# Binding a cyanobacterial OB domain

An arginine sits on a strand of our target, near two aromatic rings and a loop bearing two prolines. The target is a transport-associated OB type 2 domain-containing protein from Cyanophyceae, and our 82-residue minibinder meets it with two helices and their connecting loop.

Target: MTQTNFLPARRQGNIWETEVGNFELPIDYTNDTGEIMIRQEGLKLEATTDSPVFIHSRRFLGREYLYCLKTASGKEIHPRTIADIPLPIGARVQVSVPGDTVKVFPQ

Starting binder: GIEKYKEELREYAKKLAKNRSRFAFLSEKDYLKELEQIIEEKIRYILGENYKADVKVTLKNGTVIFDVIDEDGESLILEVKQ

Modelled complex:
């Protein structure tokens, strides 16, 4: 059962850069690198033509879909979204996170 | 089989047909194949992850036609407007 996602990240000011997106988070650390932990339900998806991140597969869970996204590096990310109608397989997506749904582990 | 769930499947097919824009980057051929897969996934959710059904989807004059045959020998034709 996979309920969390871990994303390597680099910090520049309030911005934590990951290969799926840049996230503005409060400055709590002096380190410039770390890992962001995000629950599956904390990842928000929006279809876009400009992203290297795409939907590789999905699983219907009733009122939710669990996706497997692939990044340019081949890393897998698993968002779980409340939706009756899925985003299509192959769709390119932009990923965002509400700030209160993430935890940063400095390295 | 699928006949017990005819109205649930018809309502879901309506919702799919109304959401063409979600699939806008696909060719018509790939869009129809995507709809086939989505209905198969819904059927497996209702009837079991190993449940076999064959779904064919065509589009004529703004009407989406879902032709479904399942492993129990039951069939449905669902016609819904976009």
């Amino acid at each position: 059962m996979t309920q969390t996602n871990f994303l390597p990240a680099r910090r520049q000011g309030n911005i934590w850069e990951t290969e799926v997106g840049n996230f503005e988070l409060p400055i709590d650390y002096t380190n410039d690198t770390g890992e962001i932990m995000i629950r599956q339900e904390g990842l928000k998806l929006e279809a876009t033509t400009d992203s290297p991140v795409f939907i590789h597969s999905r699983r219907f869970l009733g009122r939710e879909y669990l996706y497997c996204l692939k990044t340019a590096s081949g890393k897998e990310i698993h968002p779980r979204t409340i939706a009756d109608i899925p985003l299509p397989i192959g769709a390119r997506v932009q990923v965002s996170v509400p700030g209160d749904t993430v935890k940063v582990f400095p390295q | 089989g699928i006949e017990k769930y005819k109205e649930e499947l018809r309502e879901y097919a309506k919702k799919l047909a109304k959401n063409r824009s979600r699939f806008a980057f696909l060719s018509e051929k790939d869009y129809l194949k995507e709809l086939e897969q989505i209905i198969e996934e819904k059927i497996r959710y209702i009837l079991g992850e190993n449940y076999k059904a064959d779904v064919k989807v065509t589009l004529k004059n703004g009407t989406v036609i879902f032709d479904v045959i399942d492993e129990d020998g039951e069939s449905l034709i669902l016609e819904v407007k976009q």

All structures and outcomes here are computed predictions, not measurements. Each design is compared with the baseline, the best binder so far, and only improvements carry forward.

## The second helix and its neighbours

Binder Ile38 rests against target Pro86. True or false: I38L would boost affinity?

Result: False; predicted affinity falls sharply, and no reliable pose emerges. Leucine is equally large, so branching probably matters.

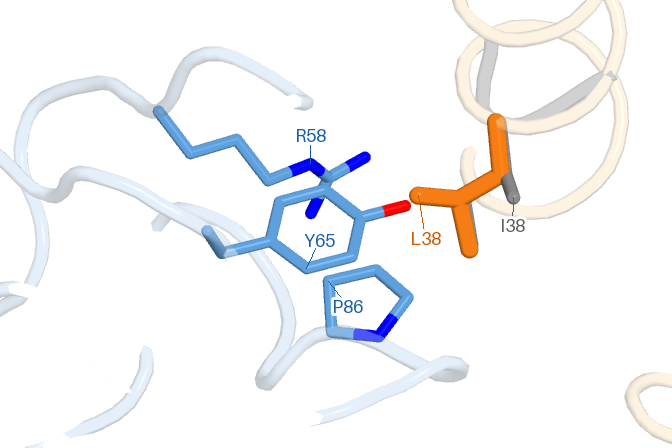
I38L overlaid on the earlier pose near target Arg58, Tyr65 and Pro86, with the old side chain gray, the new orange and target residues blue. In every panel, a dashed line is a polar contact in that particular model; the text goes by what most predictions agree on, which may be fewer bonds.

Binder Glu34 and Glu41 form salt bridges with target Arg58; Glu34 also touches Pro88 and hydrogen-bonds to Ile89's backbone. With E34R and E41K, does the binder hold on differently?

Result: Yes, it is predicted to lose hold badly, with no dependable placement. Two positive charges plausibly repel Arg58.

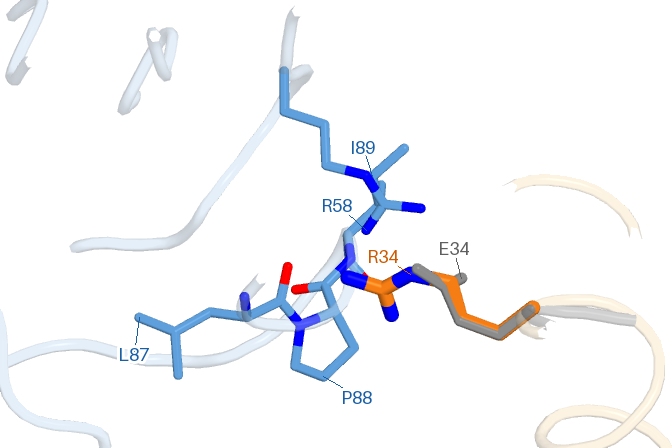
E34R overlaid on the earlier pose near target Arg58, Pro88 and Ile89.

Binder Tyr12 lies against target Asp84 and Ile85, hydrogen-bonding to Tyr65 and Asp84's backbone. Binder Tyr45 covers target Phe60, Leu61 and Gly62. Is Y12K with Y45S an improvement?

Result: No, a large predicted step backward. The pose becomes uncertain, and either lost ring could be responsible.

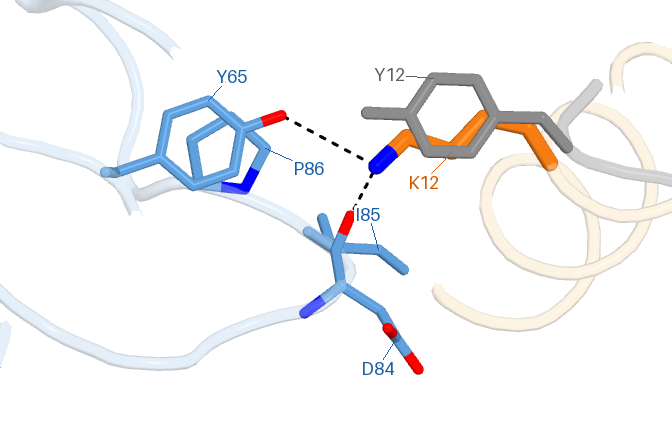
Y12K near target Tyr65, Asp84 and Ile85.

Binder Lys29, on the second helix, makes no lasting target contact. Would K29E be preferred over the baseline?

Result: Yes, it is predicted to bind better, and K29E joins the baseline. Glutamate makes no lasting contact either, so contacts do not explain the gain.

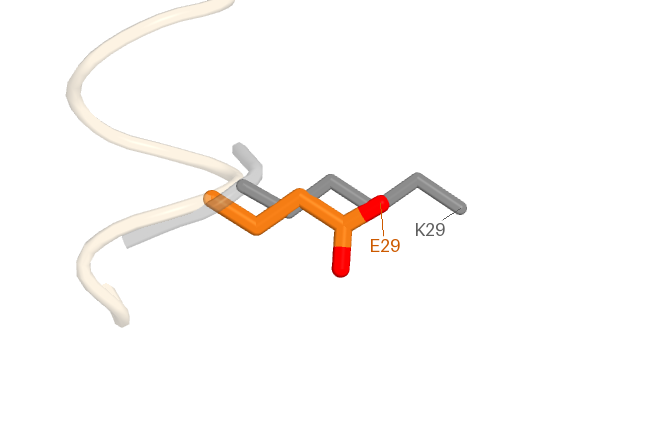
K29E, with no target residue close enough to draw.

## The helices and the aromatic patch

Tyr12, on the binder's first helix, links target Tyr65 with Asp84 and Ile85. How does Y12W alter recognition?

Result: Predicted recognition worsens. Tryptophan leans on target Phe60 and Tyr65, which apparently fails to repay the lost hydrogen bonds and loop packing.

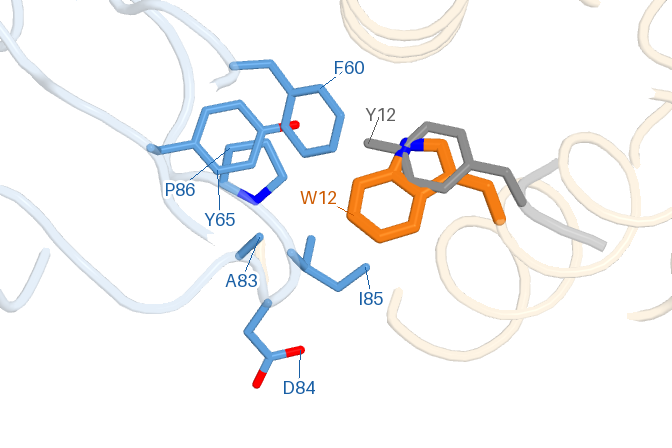
Y12W near target Phe60, Tyr65, Asp84 and Ile85.

Binder Ile38 meets target Pro86, while binder Lys42 touches target Phe60. True or false: I38W with K42D would boost affinity?

Result: False; computed affinity drops steeply, leaving no trustworthy pose. Tryptophan may crowd the proline, though the charge reversal could also contribute.

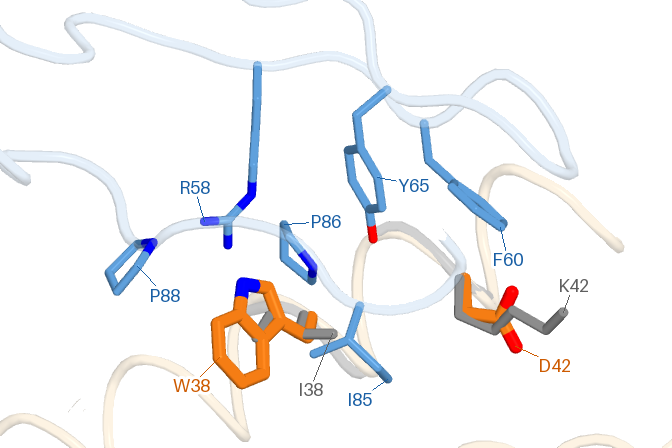
I38W and K42D overlaid on the earlier pose near target Phe60 and Pro86.

Arg22, in the binder's loop, touches target Ile85 and Leu87 and hydrogen-bonds to Ile85's backbone. Binder Tyr45 spans target Phe60 through Gly62. If we swap in R22L and Y45G, does the hold change?

Result: Yes, the modelled hold improves, and both edits enter the baseline. Leu22 meets target Pro88, Gly45 only grazes Phe60, and binder Glu41 now reaches that ring. Leucine plausibly suits the nonpolar proline, but neither edit is tested alone.

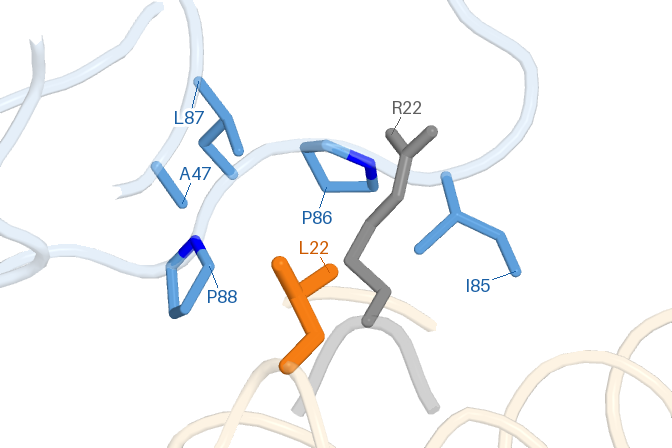
R22L near target Ile85, Leu87 and Pro88.

Binder Tyr12 still contacts target Asp84 and Ile85, keeping its bond to Asp84's backbone. Is Y12V an improvement?

Result: No, a predicted step backward. Valine merely brushes both residues and seems too short. Binder Lys42 picks up the backbone bond and target Phe60, which binder Glu41 releases.

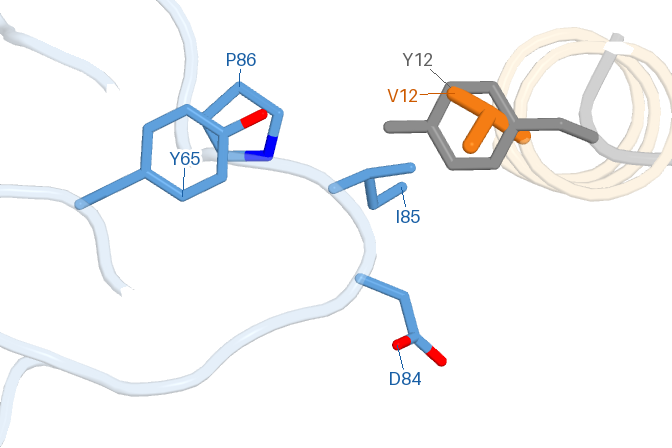
Y12V near target Asp84 and Ile85.

## The connecting loop and flanking helices

Leu26, in the binder's loop, scarcely reaches target Ile89. Would L26N be preferred?

Result: No, the baseline is expected to bind far better. Asn26 has no lasting contact, and the pose shifts: binder Leu22, Phe23 and Phe25 leave target Pro88, while binder Arg20 moves onto it, close to the target's like-charged Arg58. Leucine may support the loop's shape.

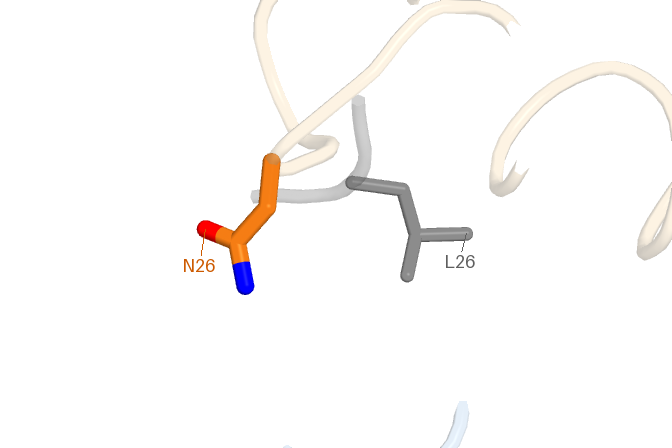
L26N, with the old binder overlaid on the new pose and no target residue close enough to draw.

Binder Tyr12 lies along target Asp84 and Ile85, and binder Gly45 skims target Phe60. How do Y12R and G45V together alter recognition?

Result: Modelled recognition worsens greatly, with no convincing pose. Losing tyrosine is a likely cause, given the single edits there, but valine may share the blame.

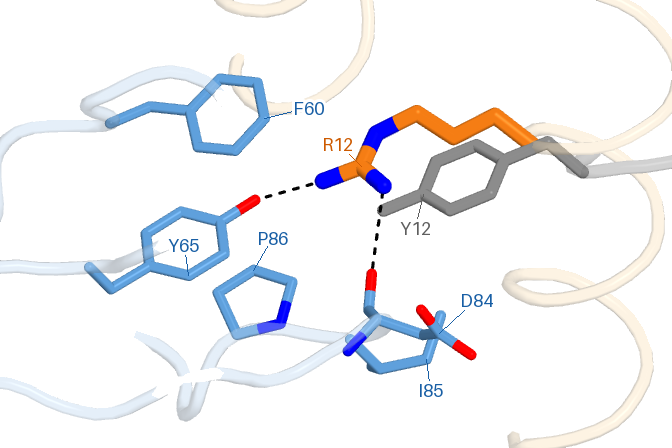
Y12R near target Tyr65, Asp84 and Ile85.

Phe25, in the binder's loop, covers target Pro88, Gly90 and Ala91; Leu32, on its second helix, has no regular target partner. True or false: F25L with L32N would boost affinity?

Result: False; predicted affinity plunges, and placement is uncertain. The pair may cost both aromatic packing and helix stability.

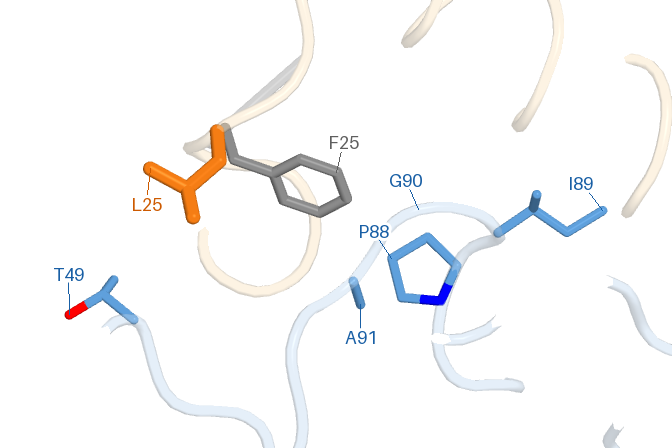
F25L near target Pro88, Gly90 and Ala91.

Return to binder Ile38, against target Pro86. With I38A, does the binder hold on differently?

Result: Yes, its computed hold weakens greatly. Alanine still touches Pro86, and binder Glu41 gains target Tyr65, but binder Tyr12, Asn19 and Leu22 lose packing against target Asp84, Ile85 and Pro88, respectively. Isoleucine's shape seems to seat the wider interface.

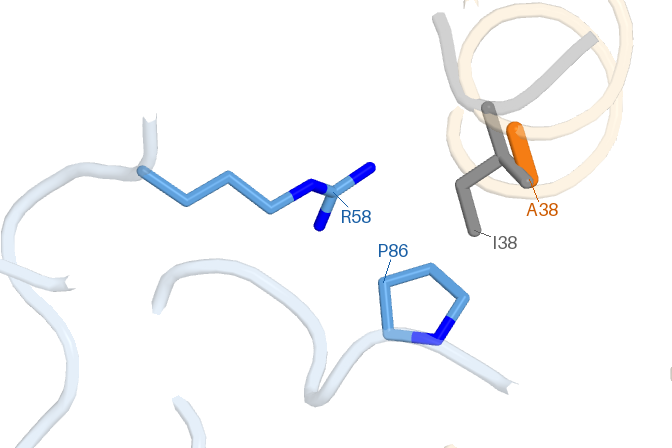
I38A near target Arg58 and Pro86.

## The arginine strand and proline loop

Binder Glu34 pairs with target Arg58 and contacts Pro88 and Ile89; binder Glu41 pairs with Arg58 and touches Phe60. Is E34F with E41K an improvement?

Result: No, a large predicted step backward, without a credible pose. Removing both salt bridges and placing lysine near arginine is the likely cost.

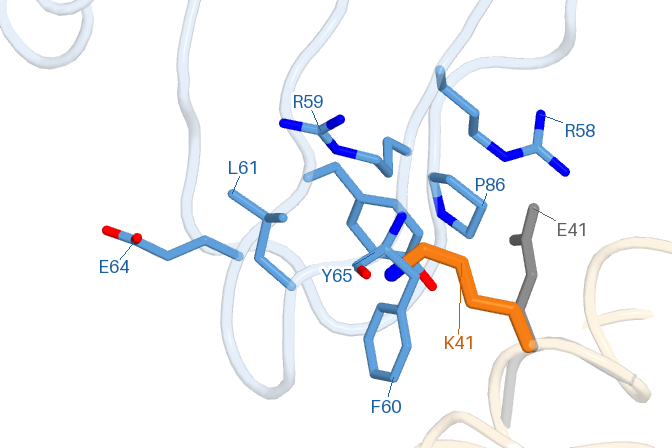
E41K overlaid on the earlier pose near target Arg58, Phe60 and Tyr65.

Binder Phe25 lies across target Pro88, Gly90 and Ala91. Would F25G be preferred?

Result: No, the baseline is predicted to bind far better. Glycine keeps no stable contact, and binder Leu22 also loses Pro88, suggesting that the ring anchors the loop.

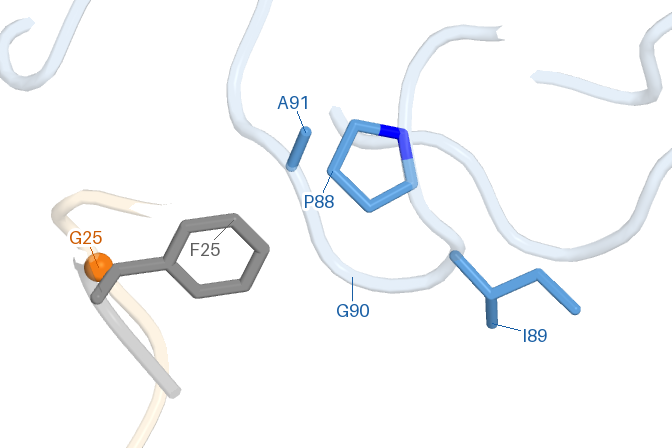
F25G near target Pro88, Gly90 and Ala91.

Binder Glu41 bridges to target Arg58 and rests on Phe60. How does E41Y alter recognition?

Result: Predicted recognition improves, and E41Y joins the baseline. Tyr41 nestles against target Arg58, Phe60 and Tyr65. Binder Gln37 now hydrogen-bonds to Arg58 and binder Arg44 reaches Phe60, although binder Asn19 leaves Ile85. Broader packing apparently outweighs the lost salt bridge.

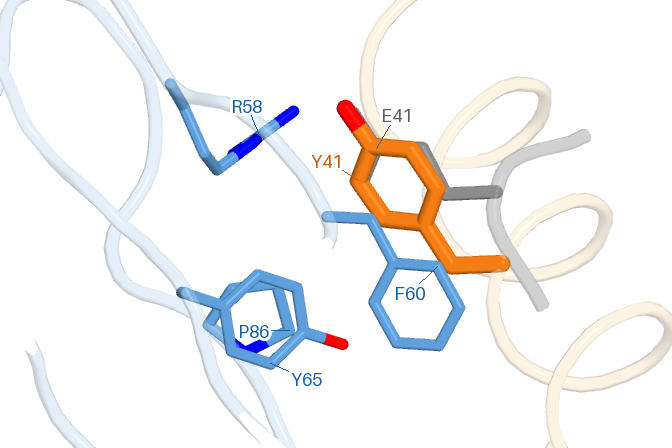
E41Y near target Arg58, Phe60 and Tyr65.

Binder Leu22 touches target Pro88, and binder Tyr41 meets target Arg58, Phe60 and Tyr65. True or false: L22R with Y41R would boost affinity?

Result: False; expected affinity falls sharply. Arg22 bonds to the backbone of target Ile85 and Pro86 and touches Leu87 and Pro88. Arg41 keeps only Phe60, and the new contacts of binder Gln37 and Arg44 vanish. Positive charge near Arg58 may be responsible, though the edits are not separated.

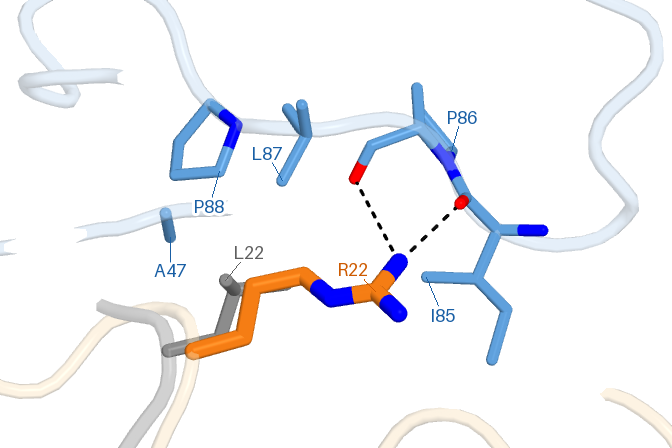
L22R near target Ile85, Pro86, Leu87 and Pro88.

## The whole interface

The best design carries R22L, K29E, E41Y and Y45G. It is predicted to bind far better than the start, with a confidently modelled interface.

Final binder: GIEKYKEELREYAKKLAKNRSLFAFLSEEDYLKELEQIIEYKIRGILGENYKADVKVTLKNGTVIFDVIDEDGESLILEVKQ

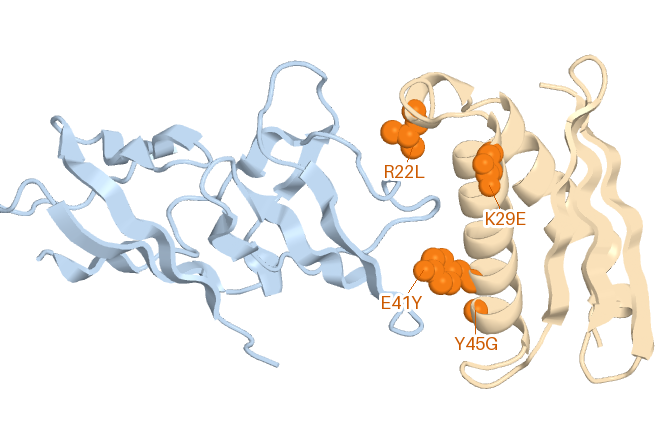
The final complex, with the target pale blue, the binder pale orange and side chains that differ from the start as orange spheres.

Along the target's proline loop, the predictions favor well-fitted, largely nonpolar side chains: binder Tyr12 against Asp84 and Ile85, with a backbone hydrogen bond; Ile38 against Pro86; and Phe25 across Pro88, Gly90 and Ala91, probably supported by Leu26. They also favor binder Leu22 and Gly45 as a pair, and Glu29 for reasons the contacts leave open.

Around target Arg58, the favored binder keeps Glu34 for a salt bridge and Gln37 for a hydrogen bond, while Tyr41 extends onto the aromatic patch. The predictions argue against reshaping binder Ile38, replacing Tyr12, stripping Phe25 or Leu26 of their nonpolar bulk and, on the evidence of paired edits, bringing positive charge toward the target's Arg58.